# A minibinder against L-2-amino-thiazoline-4-carboxylic acid hydrolase

The target is L-2-amino-thiazoline-4-carboxylic acid hydrolase from a Gammaproteobacteria bacterium.

Target sequence: MKDDALRTELEGANANRAVLYYLIFVEVRNALGEDRAIEIMKRAIYQRGSETSLPIKQFSPNRIRELGEYHVKHSAGGGKLFNPEIQRLDDSAFEVLNTTCPLKQAWIDYGLTDAEVALMCDIGSAIDYGKFEGAGFTFEVDTWKPGKRGCCTLKAYAATRSEDAH

Starting binder: RRRFRRRERLNEILEENYRRFRKIEQLLRESGDEEDEEILEEILEIFQAFLTVARRALRELER

Predicted structure:
């Protein structure tokens, strides 16, 4: 039985997390400077991401097609929070566009400028780096910038150790 | 005068999220519905992610 109240709480929790990330970032930036604040935020977010690596470690390092299928199937809120759109899915690469992002929307609603939203998306992407790199994949994110459709594009690849002899 | 202090606002947000976290924990313990449990677990994971960031940031601000 689906509960609209619980789904509203899920959306609200993401929005609150986004606002809190920004307020923490600003407080740390004011105290320690912008470069240091970015580093602290990314390290913490990366750490949390790496704590969620276990379910996808089963596909490491080369089972990229299965990784991608798993990721999309388990996207948050039954896929409704990020509405992922596969851009590439084969044996060597998985690339997915998050067509929506509740964090980006919360930052926009809070009144951040385009530059601030792009920076916060960059900072927030550390969670995906933590998750995918922690599981043993080569990973990068094409984060949102003004003019980009949707939000961030996640890109996971097989580890490159196959070039090395055993 | 209405000077917005980010530290005071951060504390208010932390207190509100802490109360919500405890309420969600209670609902999860009382839930018998598998779908509701999945949503509640997703919400708890969001609060855990926030707490990780908040604890590190506060530690850095203290020193």

All structures and changes in binding described here come from computation, not measurement.

## The two binder helices

The first candidate, L10I+N17E in helix 1, is predicted to boost binding greatly and becomes the running best. Binder Leu10 lies against target Leu20 and Ile24, whereas Ile10 meets target Glu27. Binder Asn17 only grazes target Asn16, but the longer Glu17 hydrogen-bonds to it and reaches target Leu20. Binder Arg9 also gains a salt bridge to target Glu27, while binder Arg20 loses one to target Glu9. Helix 1 seems to settle differently, and either substitution could be responsible.

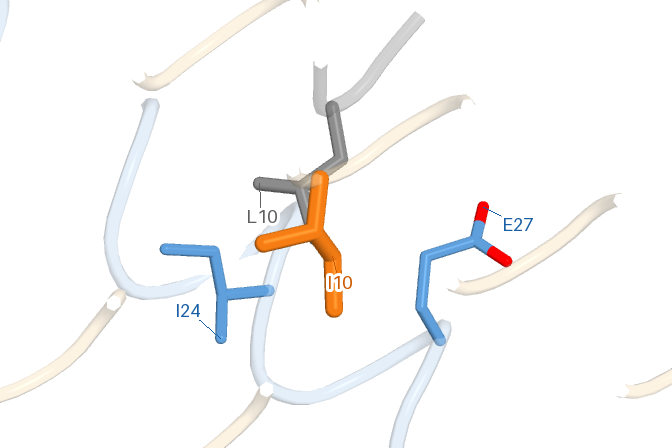
L10I near target Ile24 and Glu27, with the old binder laid onto the new pose; the old side chain is gray, the new one orange and the target's residues blue. Throughout, dashed lines are the polar contacts of just the one model drawn; the description keeps to bonds found in a majority of the models.

With E42Q+I43L in helix 2, predicted affinity falls steeply. Binder Gln42 preserves the glutamate's contact with target Leu10 and its hydrogen bond to the backbone of target Gly77, but lacks the charge. Binder Leu43 still touches target Leu10 but loses the isoleucine's contact with target Glu9. Distant contacts also vanish, suggesting that even conservative substitutions can shift the whole binder.

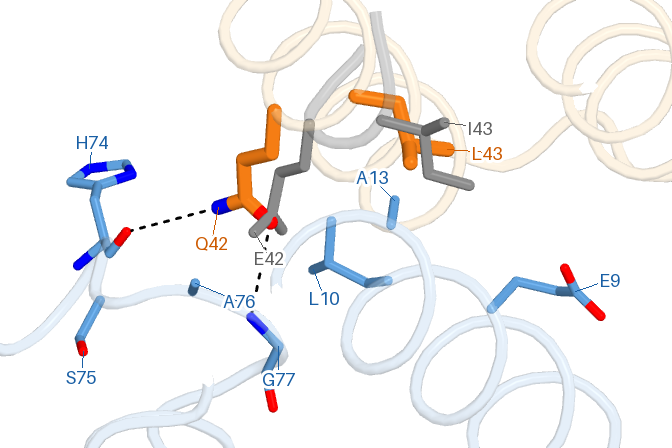
E42Q+I43L with target Glu9, Leu10 and Gly77.

The modelled interface deteriorates sharply with E35Y+I46Y+R56T, all in helix 2. Binder Tyr35 gives up a salt bridge to target Arg7. Binder Ile46 fits against target Ala13, Asn14 and Arg17, but Tyr46 keeps only the arginine, perhaps because its ring is too bulky. The short binder Thr56 no longer reaches target Arg43 or Ala44.

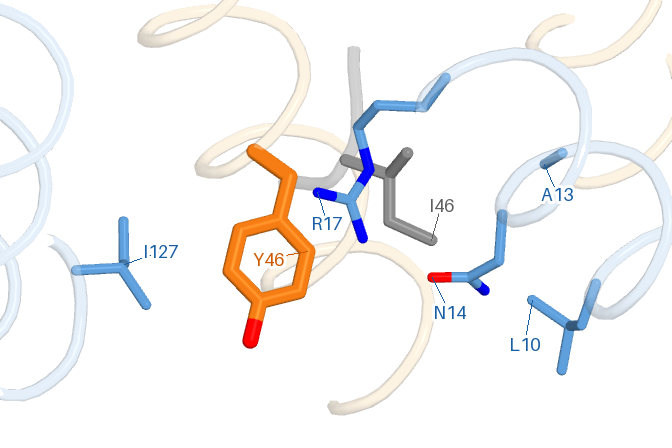
I46Y with target Ala13, Asn14 and Arg17.

D36R+L40V+R56L, again in helix 2, is far inferior by the score. In the running best, binder Asp36 and Leu40 touch target Leu6, and binder Arg56 touches target Arg43 and Ala44. Removing the like-charge pairings of binder Asp36 with target Asp3 and binder Arg56 with target Arg43 looks helpful on paper. However, the candidate cannot be placed reliably on the target, so contacts cannot explain the result.

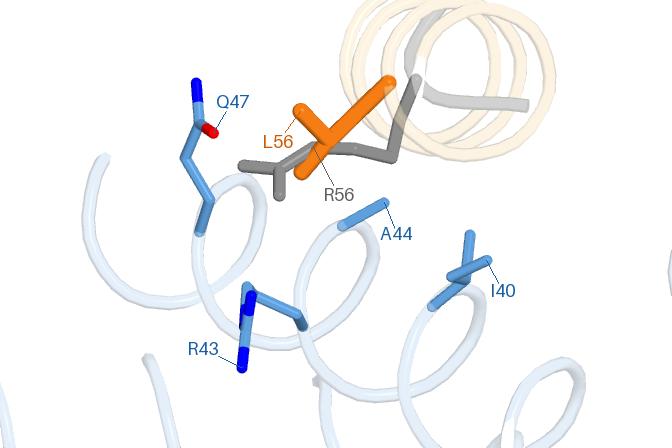
R56L near target Arg43 and Ala44, with the variant laid onto the earlier design's pose.

## The polar edges

R9H+E17K+R20Y in helix 1 is expected to reduce affinity. Binder His9 loses the arginine's salt bridge to target Glu27, and binder Lys17 loses the glutamate's hydrogen bond to target Asn16. Binder Tyr20 adds a hydrogen bond to target Glu9, which apparently does not make up for them.

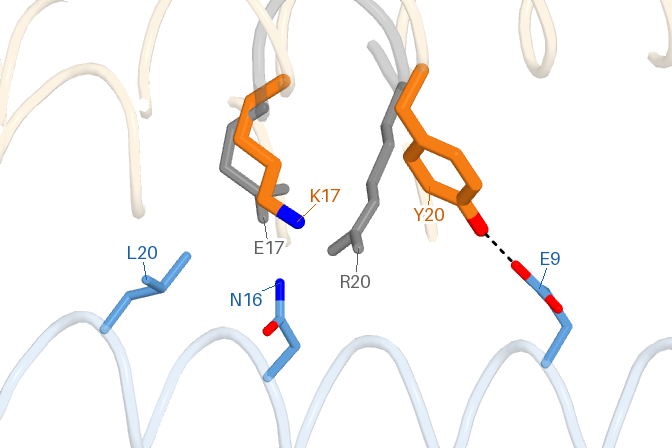
E17K+R20Y with target Glu9, Asn16 and Leu20.

Predicted affinity also falls with R9A+Q48E, one substitution in each helix. Binder Ala9 still touches target Glu27 but cannot form a salt bridge. Binder Glu48, like the glutamine before it, only brushes target Arg48. An ion pair is thus lost without a replacement, a plausible cause of the decline.

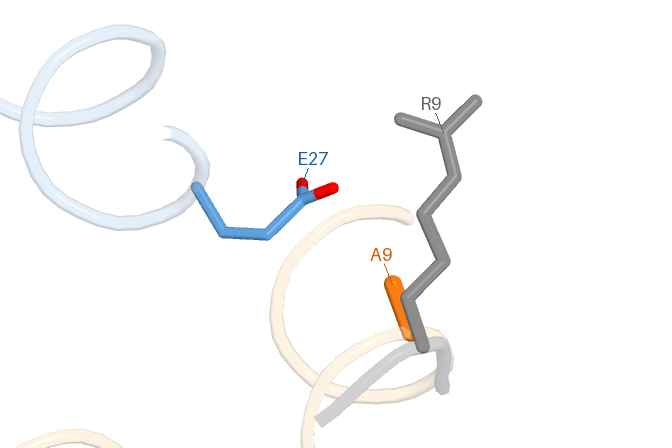
R9A with target Glu27.

## The middle of the interface and its flanks

The modelled interface improves with I46V+A49S+F50M in helix 2, and this candidate becomes the running best. The smaller binder Val46 retains contact with target Ala13, Asn14 and Arg17. Binder Ser49 adds a hydroxyl that hydrogen-bonds to target Arg48, which the alanine hardly reached. Binder Phe50 lay against target Leu20 and Ile24; the flexible Met50 covers target Asn16, Arg17 and Leu20. Helix 1 adjusts too, with binder Arg9 leaving target Glu27 and binder Arg7 meeting it. The gain belongs to the three substitutions as a group.

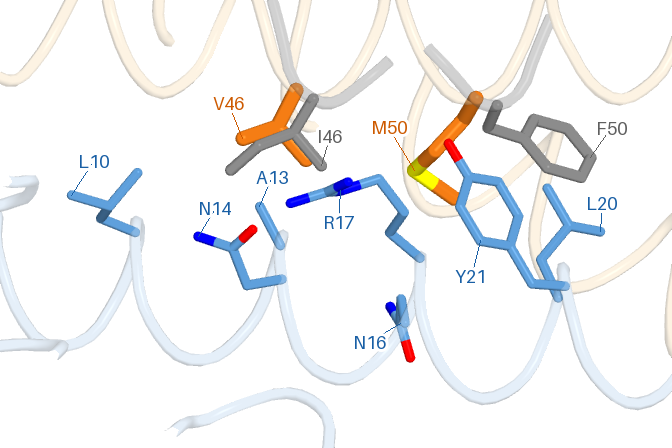
I46V+F50M with target Ala13, Asn14, Asn16, Arg17 and Leu20.

R20P+L58A is predicted to diminish binding severely. By now binder Arg20, in helix 1, touches target Ala13 and holds target Glu9 through both a salt bridge and a backbone hydrogen bond. Proline keeps none of this and probably distorts the helix. In helix 2, binder Ala58 loses the leucine's hydrophobic contact with target Ile24.

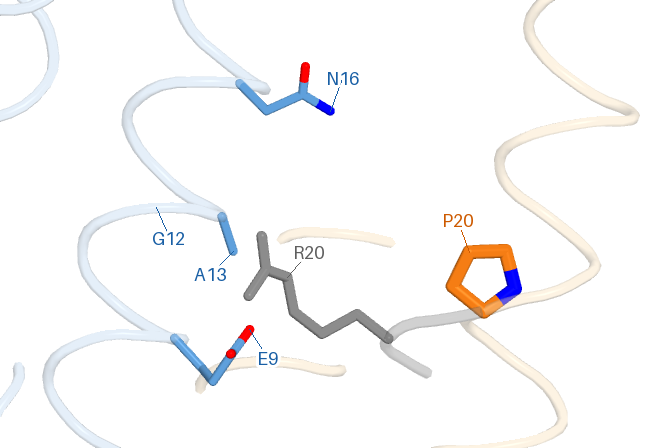
R20P with target Glu9, Gly12, Ala13 and Asn16.

R9H+R56I is superior by the score and takes over as the running best. In helix 1, binder His9 keeps the arginine's contact with target Leu23 and adds packing and a hydrogen bond with target Tyr110. In helix 2, binder Ile56 stays against target Ala44 and Gln47, though the arginine's salt bridge to target Glu51 goes. The same R9H appeared in a losing candidate earlier, when it had different partners and cost a salt bridge to target Glu27. Its value probably depends on context.

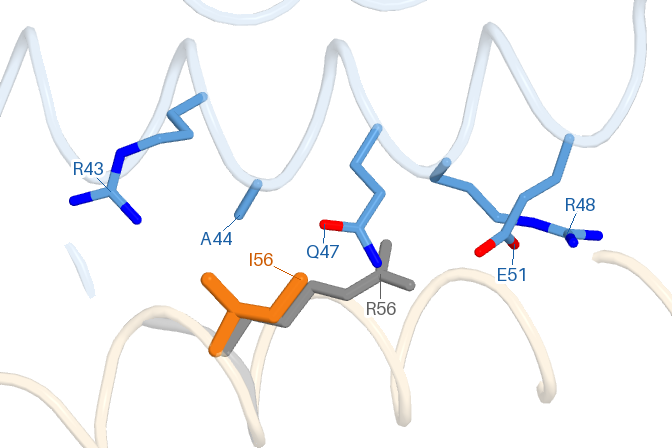
R56I with target Ala44, Gln47 and Glu51.

## The outer contacts

Predicted affinity is essentially unchanged by L27R+I39L, so the running best stands. In helix 1, binder Leu27 has no lasting contact, whereas Arg27 forms a salt bridge to target Glu9. In helix 2, binder Leu39 keeps the isoleucine's contact with target Leu6 and adds target Arg7. Binder Arg6 and His9 both lose target Leu23, which may cancel these gains.

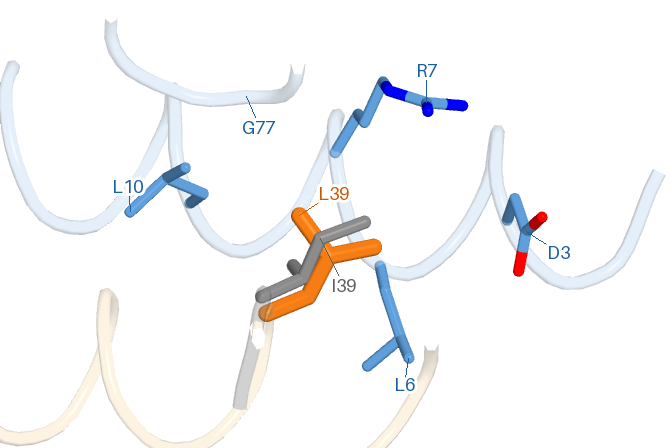
I39L with target Leu6 and Arg7.

Q48R+L61I in helix 2 is about level by the score and is not carried forward. Binder Arg48 has less contact with target Arg48 than the glutamine did, as might be expected of like charges. Binder Ile61 adds target Ala31 to the leucine's contacts with target Glu27, Val28 and Leu32, so either branched side chain seems to fit.

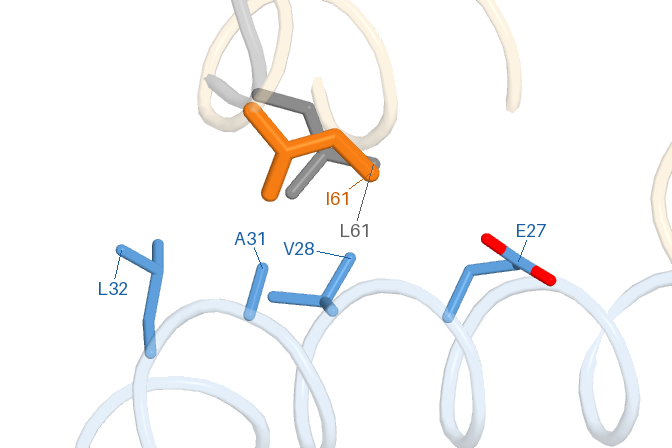
L61I with target Glu27, Val28, Ala31 and Leu32.

L14R+S49N is expected to reduce affinity substantially. Binder Leu14, in helix 1, rests against target Leu20, while the charged Arg14 finds no stable partner. In helix 2, binder Asn49 exchanges the serine's hydrogen bond to target Arg48 for one to target Tyr21 and also touches target Arg17. The lost hydrophobic contact, the larger residue at position 49, or both may be responsible.

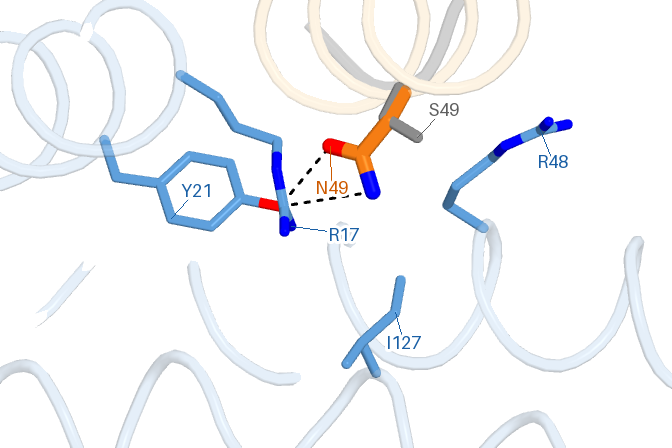
S49N with target Arg17, Tyr21 and Arg48.

The modelled interface deteriorates with R7H+I39M. In helix 1, binder His7, shorter and mostly neutral, loses the arginine's salt bridge to target Glu27. Binder Arg6 loses its bridge to that residue as well, and binder His9 leaves target Tyr110. In helix 2, binder Met39 reaches beyond target Leu6 to Leu10 and Gly77, but this seems too little compensation.

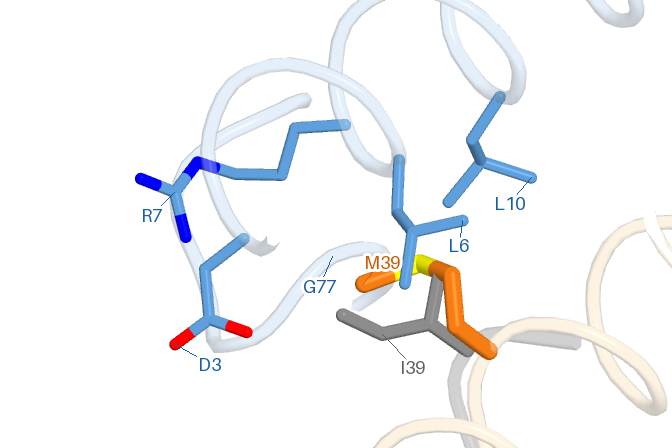
I39M with target Leu6, Leu10 and Gly77.

With E16N+I56S, predicted affinity falls. In helix 1, binder Asn16 no longer makes the glutamate's hydrogen bond to target Asn16, and binder Ile13 slips off target Asn16 and Val19. In helix 2, the small binder Ser56 keeps target Ala44 but loses Gln47. Both replacements may simply be too short.

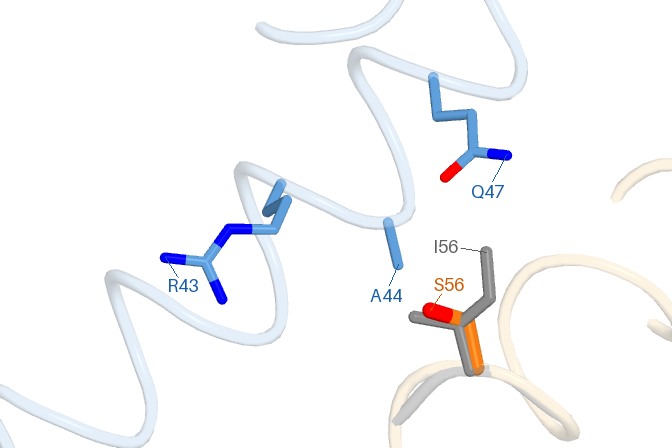
I56S with target Ala44 and Gln47.

## Around target Tyr110 and Arg48

H9F+I10V in helix 1 is inferior by the score. Binder Phe9 retains target Leu23 but loses target Tyr110, having no ring nitrogen for the hydrogen bond. Binder Ile10 now nestles among target Leu20, Leu23 and Ile24, while Val10, one carbon smaller, only skims the first and last of these.

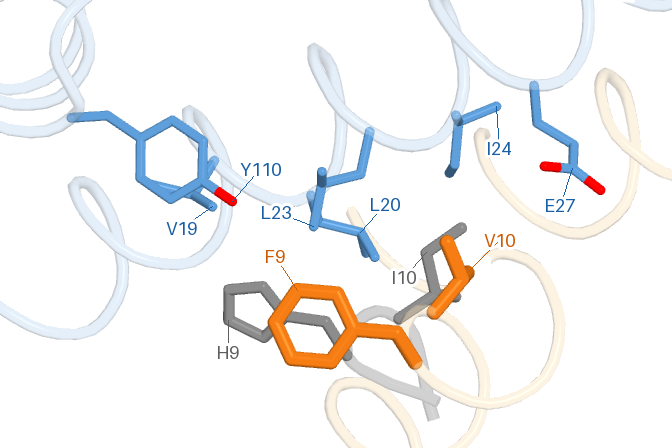
H9F+I10V with target Leu20, Leu23, Ile24 and Tyr110.

H9F+T52E is predicted to diminish binding. Binder Phe9 again loses target Tyr110. In helix 2, binder Glu52 turns the threonine's contact with target Arg48 into a salt bridge, but sits near the similarly charged target Glu51. Two declines with Phe9 suggest that the histidine's hydrogen bond matters, although neither isolates it.

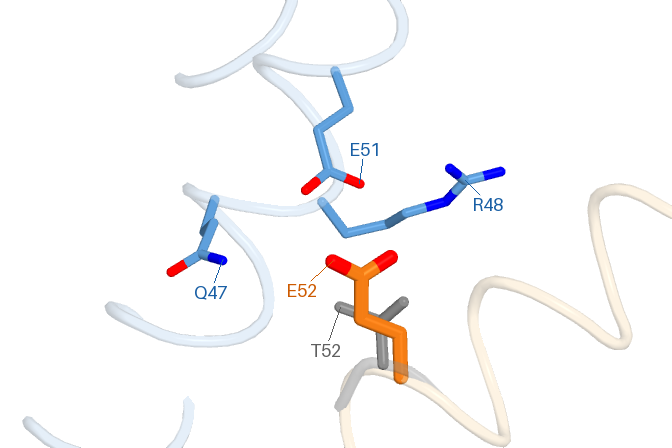
T52E with target Gln47, Arg48 and Glu51.

## The complex as a whole

The best design carries R9H+L10I+N17E+I46V+A49S+F50M+R56I. It is far superior to the start by the score, and its interface is predicted with confidence.

Final binder: RRRFRRREHINEILEEEYRRFRKIEQLLRESGDEEDEEILEEILEVFQSMLTVARIALRELER

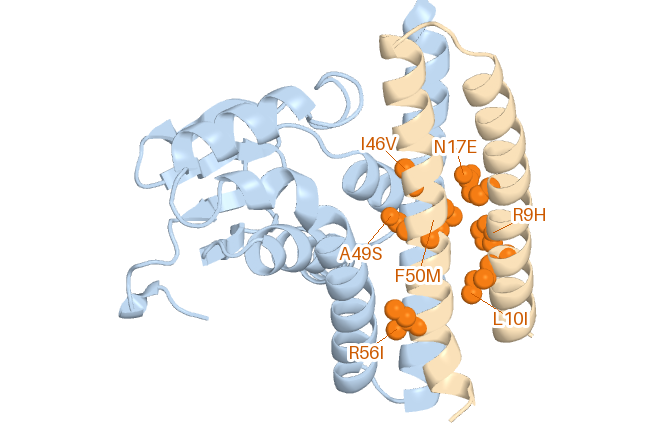
The whole final complex, with the target pale blue, the binder pale orange and side chains that differ from the start as orange spheres.

Substitutions were always tested in groups, so preferences at single positions are inferences. The predictions favor hydrophobic binder residues over target Leu20, Leu23 and Ile24: Ile10, Ile13, Leu14, Met50 and Leu58. Along helix 2, they favor Ile43 against target Glu9 and Leu10, a compact Val46 by target Ala13, and Ile56 against target Ala44 and Gln47.

Around this core, they favor matched polar partners. Binder Arg6 and Arg7 pair with target Glu27, and binder Arg20 with target Glu9. Hydrogen bonds join binder His9 to target Tyr110, binder Glu16 and Glu17 to target Asn16, binder Glu42 to the backbone of target Gly77, and binder Ser49 to target Arg48.

The predictions argue against proline within helix 1, a bulky ring at binder position 46, a charge at 14, phenylalanine at 9, and smaller side chains at 10, 56 or 58. Extra contacts at the edges bring no predicted gain when established ones are lost along the way.